Target, ribose-phosphate pyrophosphokinase: MSNITFVDESATIKWITFSDKTETCKIEPVKVSGSHGVGFMSIGNHIQINIEDATRDLIRLGLVKDTLSRMGVSDVKLTLGYFPQARADRVFEKGNPLPVKVFADILNSFGFSKVYIFDPHSDVTPALINNVEVISQTTMLNNQLTIIKRYMNDFTLCAPDLGATKKIFDSVQAFGHIDYIQAVKIRDVKTGDIVKCDLTVDKVGGNILIVDDICDGAASFKFLAHKLKEKGADKVGLYVTHGIFSKGLDVLGGYVDYVFCPNIVGGYINQQDIQKFNSK

Starting minibinder, 93 residues: RRDDDDDDDDRRRALRLAERFLRRRLGIDLDNVDYDYDVRELYDDDDHRFLAVDFDISLDRDDRRRRRLLVFFFDPDDDVLIFFLEYFDDDDR

The predicted pose of the binder on its target:
Amino acid sequence: MSNITFVDESATIKWITFSDKTETCKIEPVKVSGSHGVGFMSIGNHIQINIEDATRDLIRLGLVKDTLSRMGVSDVKLTLGYFPQARADRVFEKGNPLPVKVFADILNSFGFSKVYIFDPHSDVTPALINNVEVISQTTMLNNQLTIIKRYMNDFTLCAPDLGATKKIFDSVQAFGHIDYIQAVKIRDVKTGDIVKCDLTVDKVGGNILIVDDICDGAASFKFLAHKLKEKGADKVGLYVTHGIFSKGLDVLGGYVDYVFCPNIVGGYINQQDIQKFNSK
Amino acid sequence: RRDDDDDDDDRRRALRLAERFLRRRLGIDLDNVDYDYDVRELYDDDDHRFLAVDFDISLDRDDRRRRRLLVFFFDPDDDVLIFFLEYFDDDDR
């Protein structure tokens, strides 16, 4: 199954990979049956991507856009969600690139008429992308509240570090009647390991939802979830807008009770893995 | 005259688009299933308005033990489905 799909499922994309690892594709409209035989759907102009390999997939977007243009499909819109290299948004020292700019320049050359991104790490990414539409963490989380409330009837938000505080405060203001708890992390400068994680309060109660933009190896969230339960939490949920989960979900077992993630990235897990995790 | 008239039109359009998606792509005919739905307005920090359409569908018409939760997310200004997510809730515990 292609990692780039039409949002309205109006067409399919088949990939062919050559021995030098270059690719081409074929886009075909979906067949529909009517009272007088078989027809074809009109090919939609909105595609979405599940990023599995950021470099390959950037080129795949260009190949799909070129194919659609040749087929007469104009005004092509993209749900990108996660922007690769968004955290590589600084030139750290002389001799380093600005990777987010390189990726943005290539994406912009394809000429999408609108690009949706979710919960960007910083303002740098949207500033670089033509025709960008940013969907904030608060809006993404609000969209997920119906699902979250099926597992956690009432809950308090938890900011996992000081970097998360502004977005969580925005969510508190937008939802009304929801409080938040602040956590603080201290890391070993040599190893990057969390040395200390603590809450700004002595006790917590009820259900707690940790909210952040992205999760990968999950070590900090395990530690925070453990601390929350020590302080009195009942159920601990983890919401992240973007989920890599490169170690899978099992590493969260016994610490985090539920995971909520609208945008899965990197191909390590899928939405069914999250559903299985939450069902335990 | 009511202030809600434009909002009602957008909500009806989002609901129709979601219902069409359910029928054509998922094979779900709402006339044949027991369901609840909600349409919520979501505002971004830049005053961009989005619509969320949630369906809670029973897979057994007379039995609510098997359910699908479908969440649709629309940009009404461009008449665009941004994404959709599906969750299963199996109450055969």
């Amino acid at each position: 199954m292609s990692n780039i799909t039409f949002v309205d499922e109006s067409a399919t994309i088949k990939w062919i990979t050559f021995s030098d690892k270059t690719e081409t594709c074929k886009i075909e409209p979906v067949k529909v049956s009517g009272s007088h035989g078989v027809g074809f759907m009109s090919i939609g102009n909105h595609i979405q991507i599940n990023i599995e390999d950021a470099t390959r997939d950037l080129i795949r977007l260009g190949l799909v856009k070129d194919t659609l243009s040749r087929m007469g499909v104009s005004d092509v819109k993209l749900t990108l969600g996660y922007f690769p290299q968004a955290r590589a948004d600084r030139v750290f020292e002389k001799g380093n690139p600005l990777p987010v700019k390189v990726f943005a320049d290539i994406l912009n050359s394809f000429g999408f008429s609108k690009v949706y991104i979710f919960d960007p790490h910083s303002d740098v990414t949207p500033a670089l992308i033509n025709n960008v539409e940013v969907i904030s963490q608060t809006t993404m989380l609000n969209n997920q509240l119906t699902i979250i409330k099926r597992y956690m009837n009432d809950f308090t938000l938890c900011a996992p570090d000081l970097g998360a505080t502004k977005k969580i405060f925005d969510s508190v203001q937008a939802f009304g009647h929801i409080d938040y708890i602040q956590a603080v992390k201290i890391r070993d400068v040599k190893t990057g390991d969390i040395v200390k994680c603590d809450l700004t309060v002595d006790k917590v109660g009820g259900n707690i939802l940790i909210v952040d933009d992205i999760c990968d190896g999950a070590a900090s969230f395990k530690f925070l979830a453990h601390k929350l339960k020590e302080k009195g939490a009942d159920k601990v949920g983890l919401y992240v807008t973007h989920g890599i989960f490169s170690k899978g979900l099992d590493v969260l077992g016994g610490y985090v009770d539920y995971v909520f993630c609208p945008n899965i990235v990197g191909g390590y897990i899928n939405q069914q893995d999250i559903q299985k995790f939450n069902s335990k | 005259r009511r202030d809600d008239d434009d909002d009602d039109d957008d909500r009806r359009r989002a609901l129709r688009l979601a219902e069409r998606f359910l029928r054509r792509r998922l094979g779900i005919d709402l006339d044949n299933v027991d369901y609840d739905y909600d349409v919520r307005e979501l505002y971004d920090d830049d005053d961009h308005r989005f619509l969320a359409v949630d369906f809670d569908i029973s897979l057994d018409r007379d039995d609510r033990r098997r359910r699908r939760l479908l969440v649709f997310f629309f940009d009404p200004d461009d008449d665009v489905l941004i994404f959709f997510l599906e969750y299963f809730d199996d109450d055969d515990r």

The site centred on the target's helical stretch from Thr139 to Arg150. It extended over strands bearing His46, Thr79, Tyr116, Phe118 and Ile135, with Glu9, Pro262 and Gln275 also within reach. The binder met it mainly with four strands and a helix. All structures and outcomes here were computed, and none was measured experimentally. Each design was compared with its parent, the best design up to that point.

The first design combined p.Asp44Gln and p.Leu69Tyr. Binder Asp44 had hydrogen-bonded to target Ser136 and Thr139, while Leu69 had rested against target Ile147 and Arg150. The pair greatly helped predicted binding and became the parent. Tyr69 both lay against Arg150 and hydrogen-bonded to it, Gln44 held no steady contact, and binder Arg40 gained a bond to target Thr146. An aromatic ring suits an arginine neighbour, but neither mutation could be credited alone.

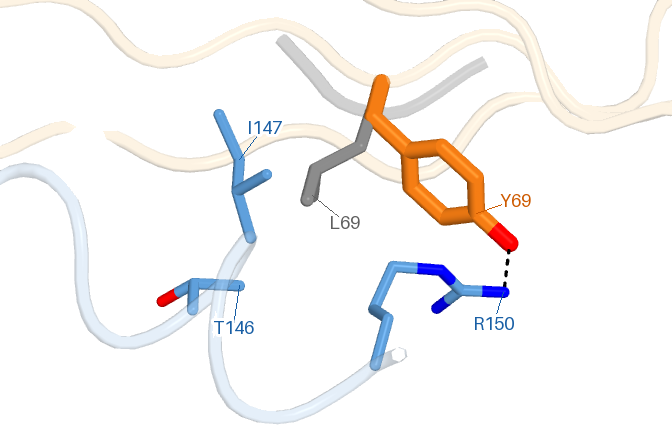
Close-up of p.Leu69Tyr near Thr146, Ile147 and Arg150, with the old side chain gray, the new one orange and target residues blue. In every panel, a dashed line is a polar contact in that particular model; only those that persist from model to model count as bonds in the text.

Next, p.Arg40Glu replaced an arginine that hydrogen-bonded to target Thr146 and the backbone of Asn142 and Asn143. This binder was expected to bind far less avidly than the parent. It could not be placed reliably on the target, probably because glutamate cannot donate hydrogen bonds to backbone carbonyls as arginine does.

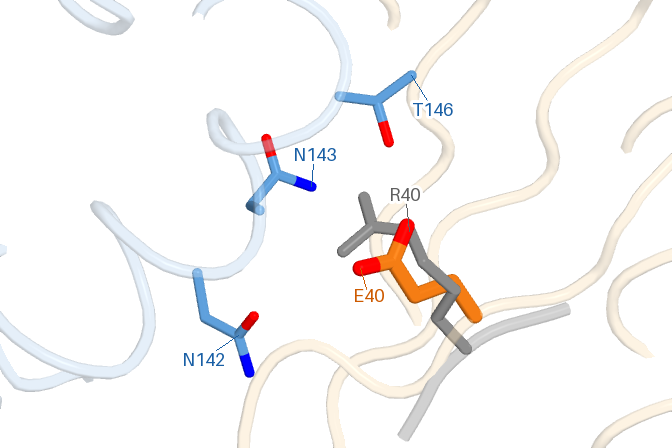
p.Arg40Glu overlaid on the parent's pose, with target Asn142, Asn143 and Thr146.

The mutation p.Ile82Lys changed a strand residue that sat against target Tyr116 and Phe118. Modelled affinity fell sharply, and no dependable binding mode emerged. Burying a charge against that aromatic patch was the likely cost.

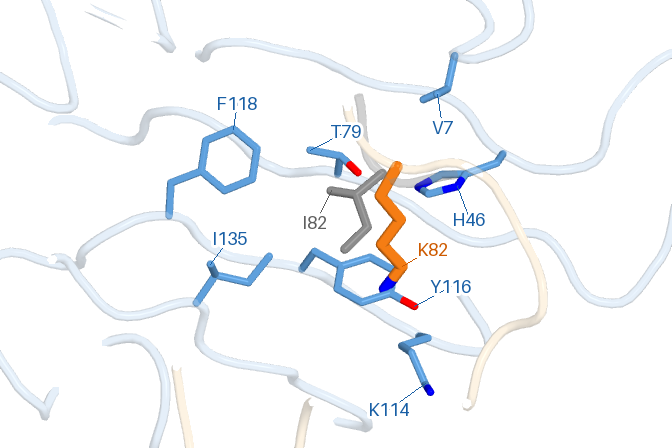
p.Ile82Lys overlaid on the parent's pose, with target residues including Tyr116, Phe118 and Ile135.

With p.Glu86Phe, the residue replaced had bonded to target Gln275 through its own backbone. The change seemed to hurt predicted binding badly, leaving the complex's arrangement uncertain. Phenylalanine has the same backbone groups, so the contacts did not explain this.

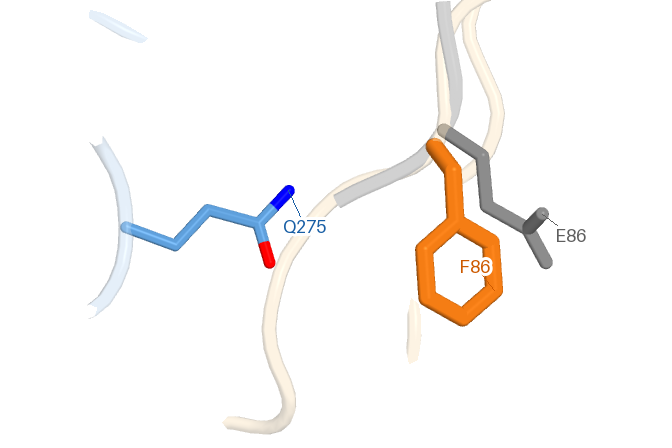
p.Glu86Phe overlaid on the parent's pose, with target Gln275.

Then p.Tyr69Asp removed the ring that lay against and hydrogen-bonded to target Arg150. The variant was expected to bind less avidly than the parent. Asp69 formed a salt bridge with Arg150, but binder Arg40 lost Thr146 and Val71 lost Asn143. Charge pairing apparently could not replace the ring's broad surface.

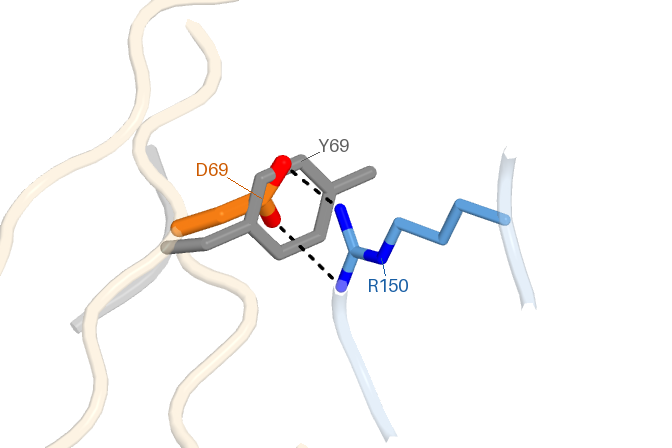
p.Tyr69Asp beside target Arg150.

In p.Phe73Tyr, a hydroxyl was added to a ring nestled among target Ile135, Thr139 and Asn143. Computed affinity weakened greatly. Tyr73 hydrogen-bonded to Asn143 and touched Met140 but left Ile135 and Thr139, suggesting that accommodating the hydroxyl pulled the ring from its seat.

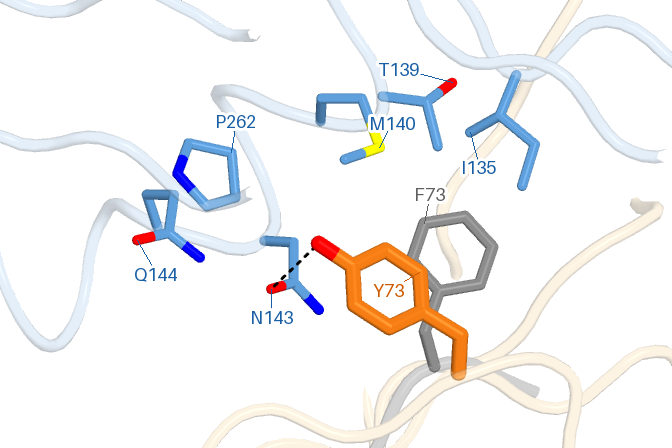
p.Phe73Tyr with target residues including Ile135, Thr139, Met140 and Asn143.

The mutation p.Val71His replaced a valine touching target Asn143 and Ile147. It appeared neutral for predicted binding, and the parent stayed. His71 kept both contacts and hydrogen-bonded to Asn143, a gain perhaps offset by losses at binder Arg40, Leu42 and Phe73.

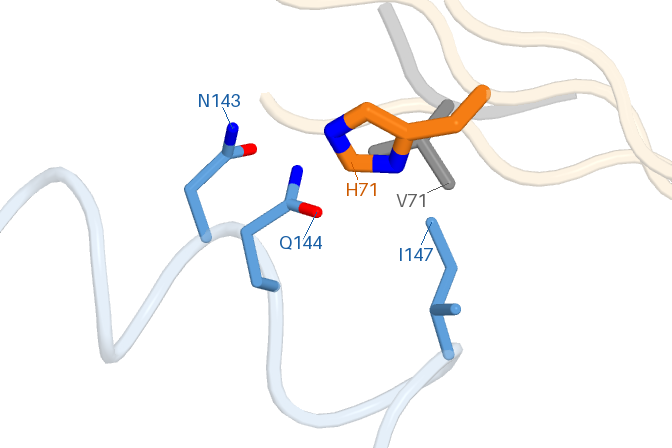
p.Val71His with target Asn143, Gln144 and Ile147.

Next, p.Tyr43Phe took the hydroxyl from a ring leaning on target Thr139. This binder was predicted to bind much less avidly than the parent, and its position on the target was unresolved. The ring remained, so that contact offered no explanation.

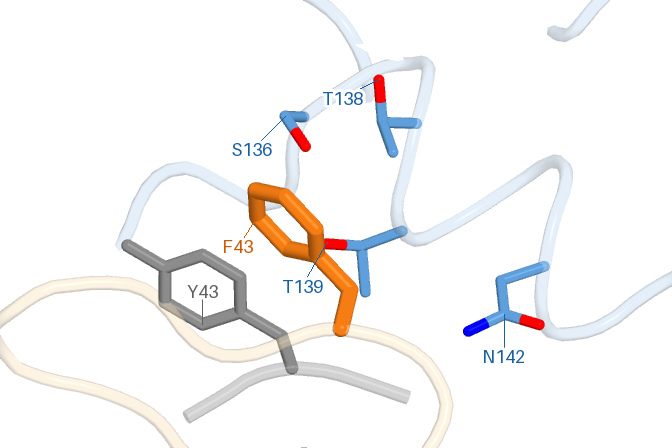
p.Tyr43Phe overlaid on the parent's pose, with target Ser136, Thr138, Thr139 and Asn142.

With p.Val71Tyr, the valine against target Asn143 and Ile147 gave way to a large aromatic residue. Modelled affinity was essentially unchanged, and the parent was kept. Tyr71 lay on Thr146 and Ile147, so there seemed to be room for bulk but little reward for it.

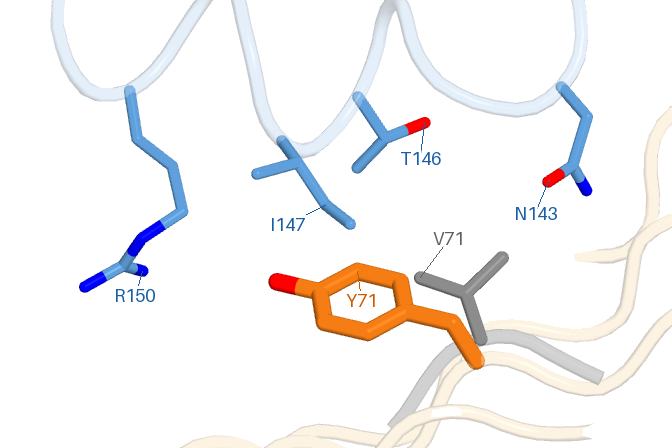
p.Val71Tyr with target Asn143, Thr146, Ile147 and Arg150.

The mutation p.Leu85Tyr replaced a leucine resting on target Pro262 and Gln271. It appeared to hurt predicted binding. Tyr85 turned toward Asn143, Gln144 and Ile147, hydrogen-bonding to the first two, while binder Val71 lost Asn143. The new bonds probably did not repay leaving Pro262 and crowding a neighbour.

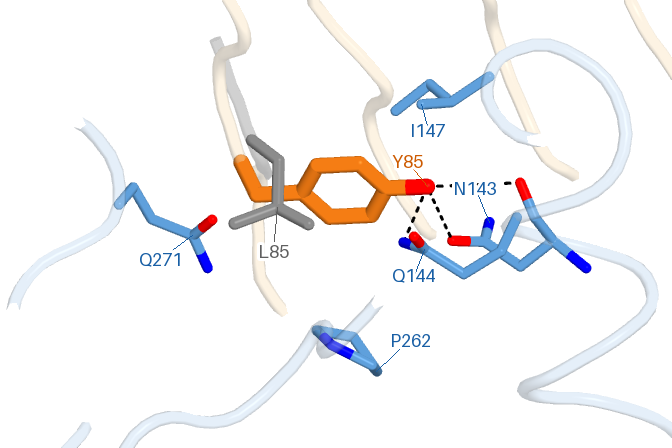
p.Leu85Tyr with target Asn143, Gln144, Ile147, Pro262 and Gln271.

Then p.Asp54Glu lengthened an acid that touched and hydrogen-bonded to target Thr146. The variant was expected to bind about as avidly as the parent and was not adopted. Glu54 made the same contacts, suggesting that either length served.

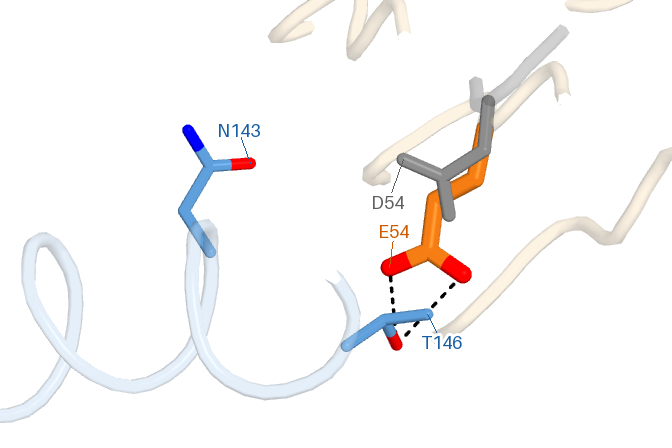
p.Asp54Glu with target Asn143 and Thr146.

In p.Val71Asn, the valine touching target Asn143 and Ile147 became a small amide. Computed affinity improved, and this design became the parent. Asn71 hydrogen-bonded to Gln144 and to both the side chain and backbone of Asn143, although binder Asp54 and Tyr69 lost their hydrogen bonds. A short donor and acceptor may have fitted this polar part of the helix better than valine or either ring. Binder Gln44 also reached the backbone of target Val134 and Ser136, but it had done so in weaker designs too.

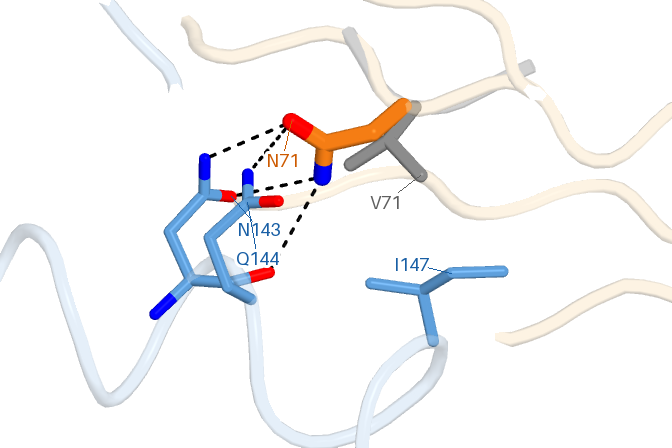
p.Val71Asn with target Asn143, Gln144 and Ile147.

The next design paired p.Arg25Asn with p.Ala52Thr. Binder Arg25 had salt-bridged to target Glu9, touched Met41 and bonded to the backbone of Asp8 and Glu9, while Ala52 had only grazed target Asn143. Together they seemed neutral for predicted binding, and neither was kept. Asn25 retained only the Asp8 bond, and Thr52 hydrogen-bonded to Asn143. Loss and gain may have cancelled, or both may have been unimportant.

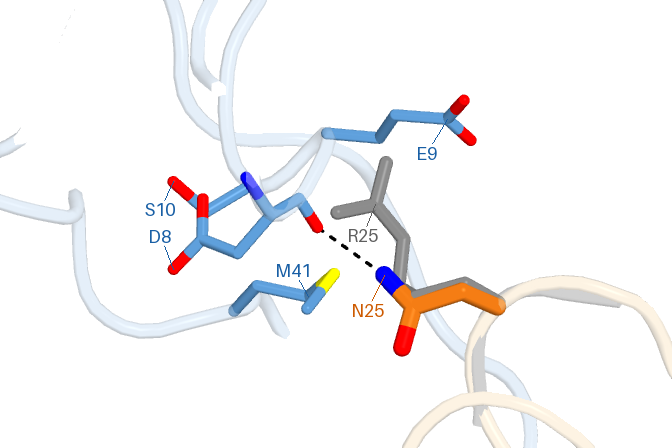
p.Arg25Asn with target Asp8, Glu9, Ser10 and Met41.

The mutation p.Phe83Trp enlarged a ring seated on target Phe118 and Met140. This binder was expected to bind less avidly than the parent. Trp83 kept both contacts and reached Pro262, but binder Phe21 lost Asp8 and Arg40 lost a bond to Asn142. The larger ring may have nudged the binder out of position.

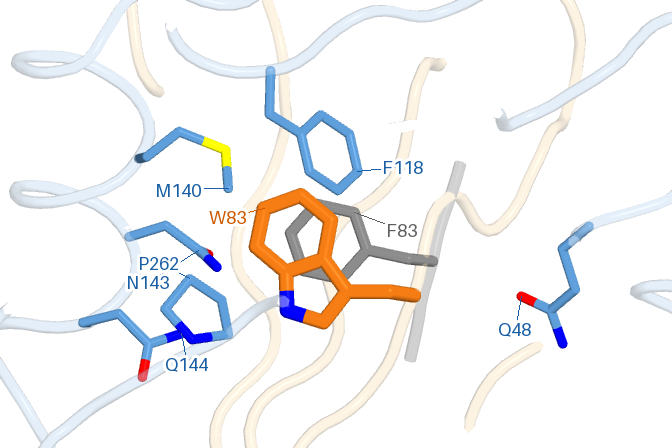
p.Phe83Trp with target residues including Phe118, Met140 and Pro262.

With p.Phe88Leu, a ring touching target Gln275 became aliphatic. Modelled affinity stayed about level, and the parent stood. Leu88 instead bonded through its backbone to target Tyr151, suggesting that the ring was dispensable at this edge.

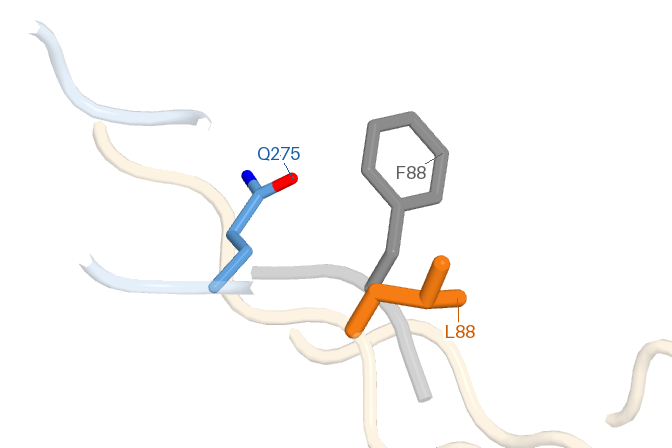
p.Phe88Leu near target Gln275.

Then p.Leu26Arg changed a helix residue with no lasting target contact. It appeared to help predicted binding and was carried into the parent. Arg26 formed a salt bridge with target Glu9, probably putting an idle position to use, as neighbouring Arg25 moved off that acid. Binder Asp54 regained Thr146, while Asn71 lost its bonds to Gln144 and the Asn143 backbone, so those were apparently not essential.

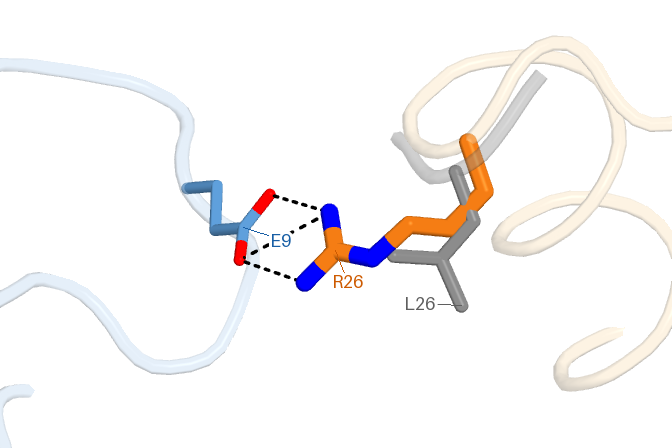
p.Leu26Arg beside target Glu9.

On this parent, p.Arg25Asn alone replaced an arginine that now touched only target Met41. The variant was expected to bind about as avidly as the parent and was not retained. Asn25 hydrogen-bonded to the backbone of Glu9. As in the earlier pairing, arginine seemed unnecessary at this position.

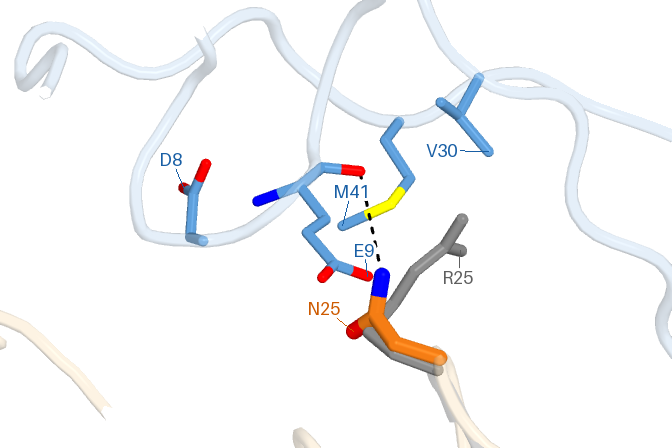
p.Arg25Asn with target Asp8, Glu9, Val30 and Met41.

The best design carried p.Leu26Arg, p.Asp44Gln, p.Leu69Tyr and p.Val71Asn. Its modelled interface was confident, and it was predicted to bind far better than the start.

Final sequence: RRDDDDDDDDRRRALRLAERFLRRRRGIDLDNVDYDYDVRELYQDDDHRFLAVDFDISLDRDDRRRRRYLNFFFDPDDDVLIFFLEYFDDDDR

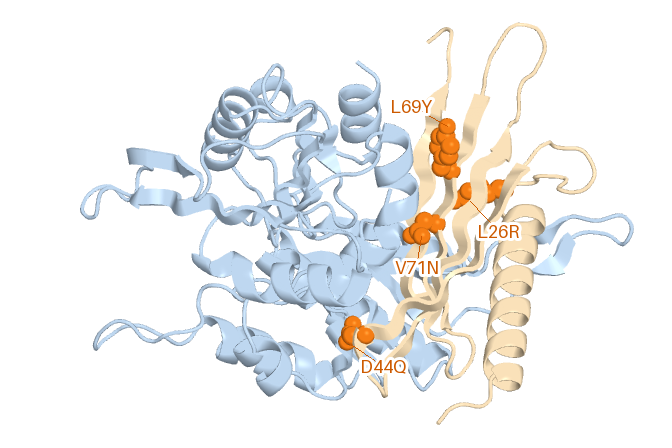
The whole final complex, with the target pale blue, the binder pale orange and side chains that differ from the start as orange spheres.

For this target, the predictions favored a closely fitted nonpolar core: binder Phe73 against target Ile135 and Thr139, Ile82 against Tyr116, Phe83 against Phe118 and Met140, and Leu85 against Pro262. Along the target helix they favored binder Arg40 as a donor to the backbone of Asn142 and Asn143, a small amide at 71 facing Asn143, and tyrosine over aspartate at 69 beside Arg150. Arginine at binder position 26 suited target Glu9. Binder Gln44 ended up bonded along target Val134 to Thr139, although its own contribution was never isolated.

The predictions argued against an acid at binder position 40, a positive charge at 82, an added hydroxyl at 73 and larger side chains at 83 or 85, even where these made new contacts. They also favored keeping Tyr43 and Glu86 over phenylalanine, for reasons the contacts left unclear. Binder positions 25, 54 and 88 tolerated the substitutions tried and looked the most open to change.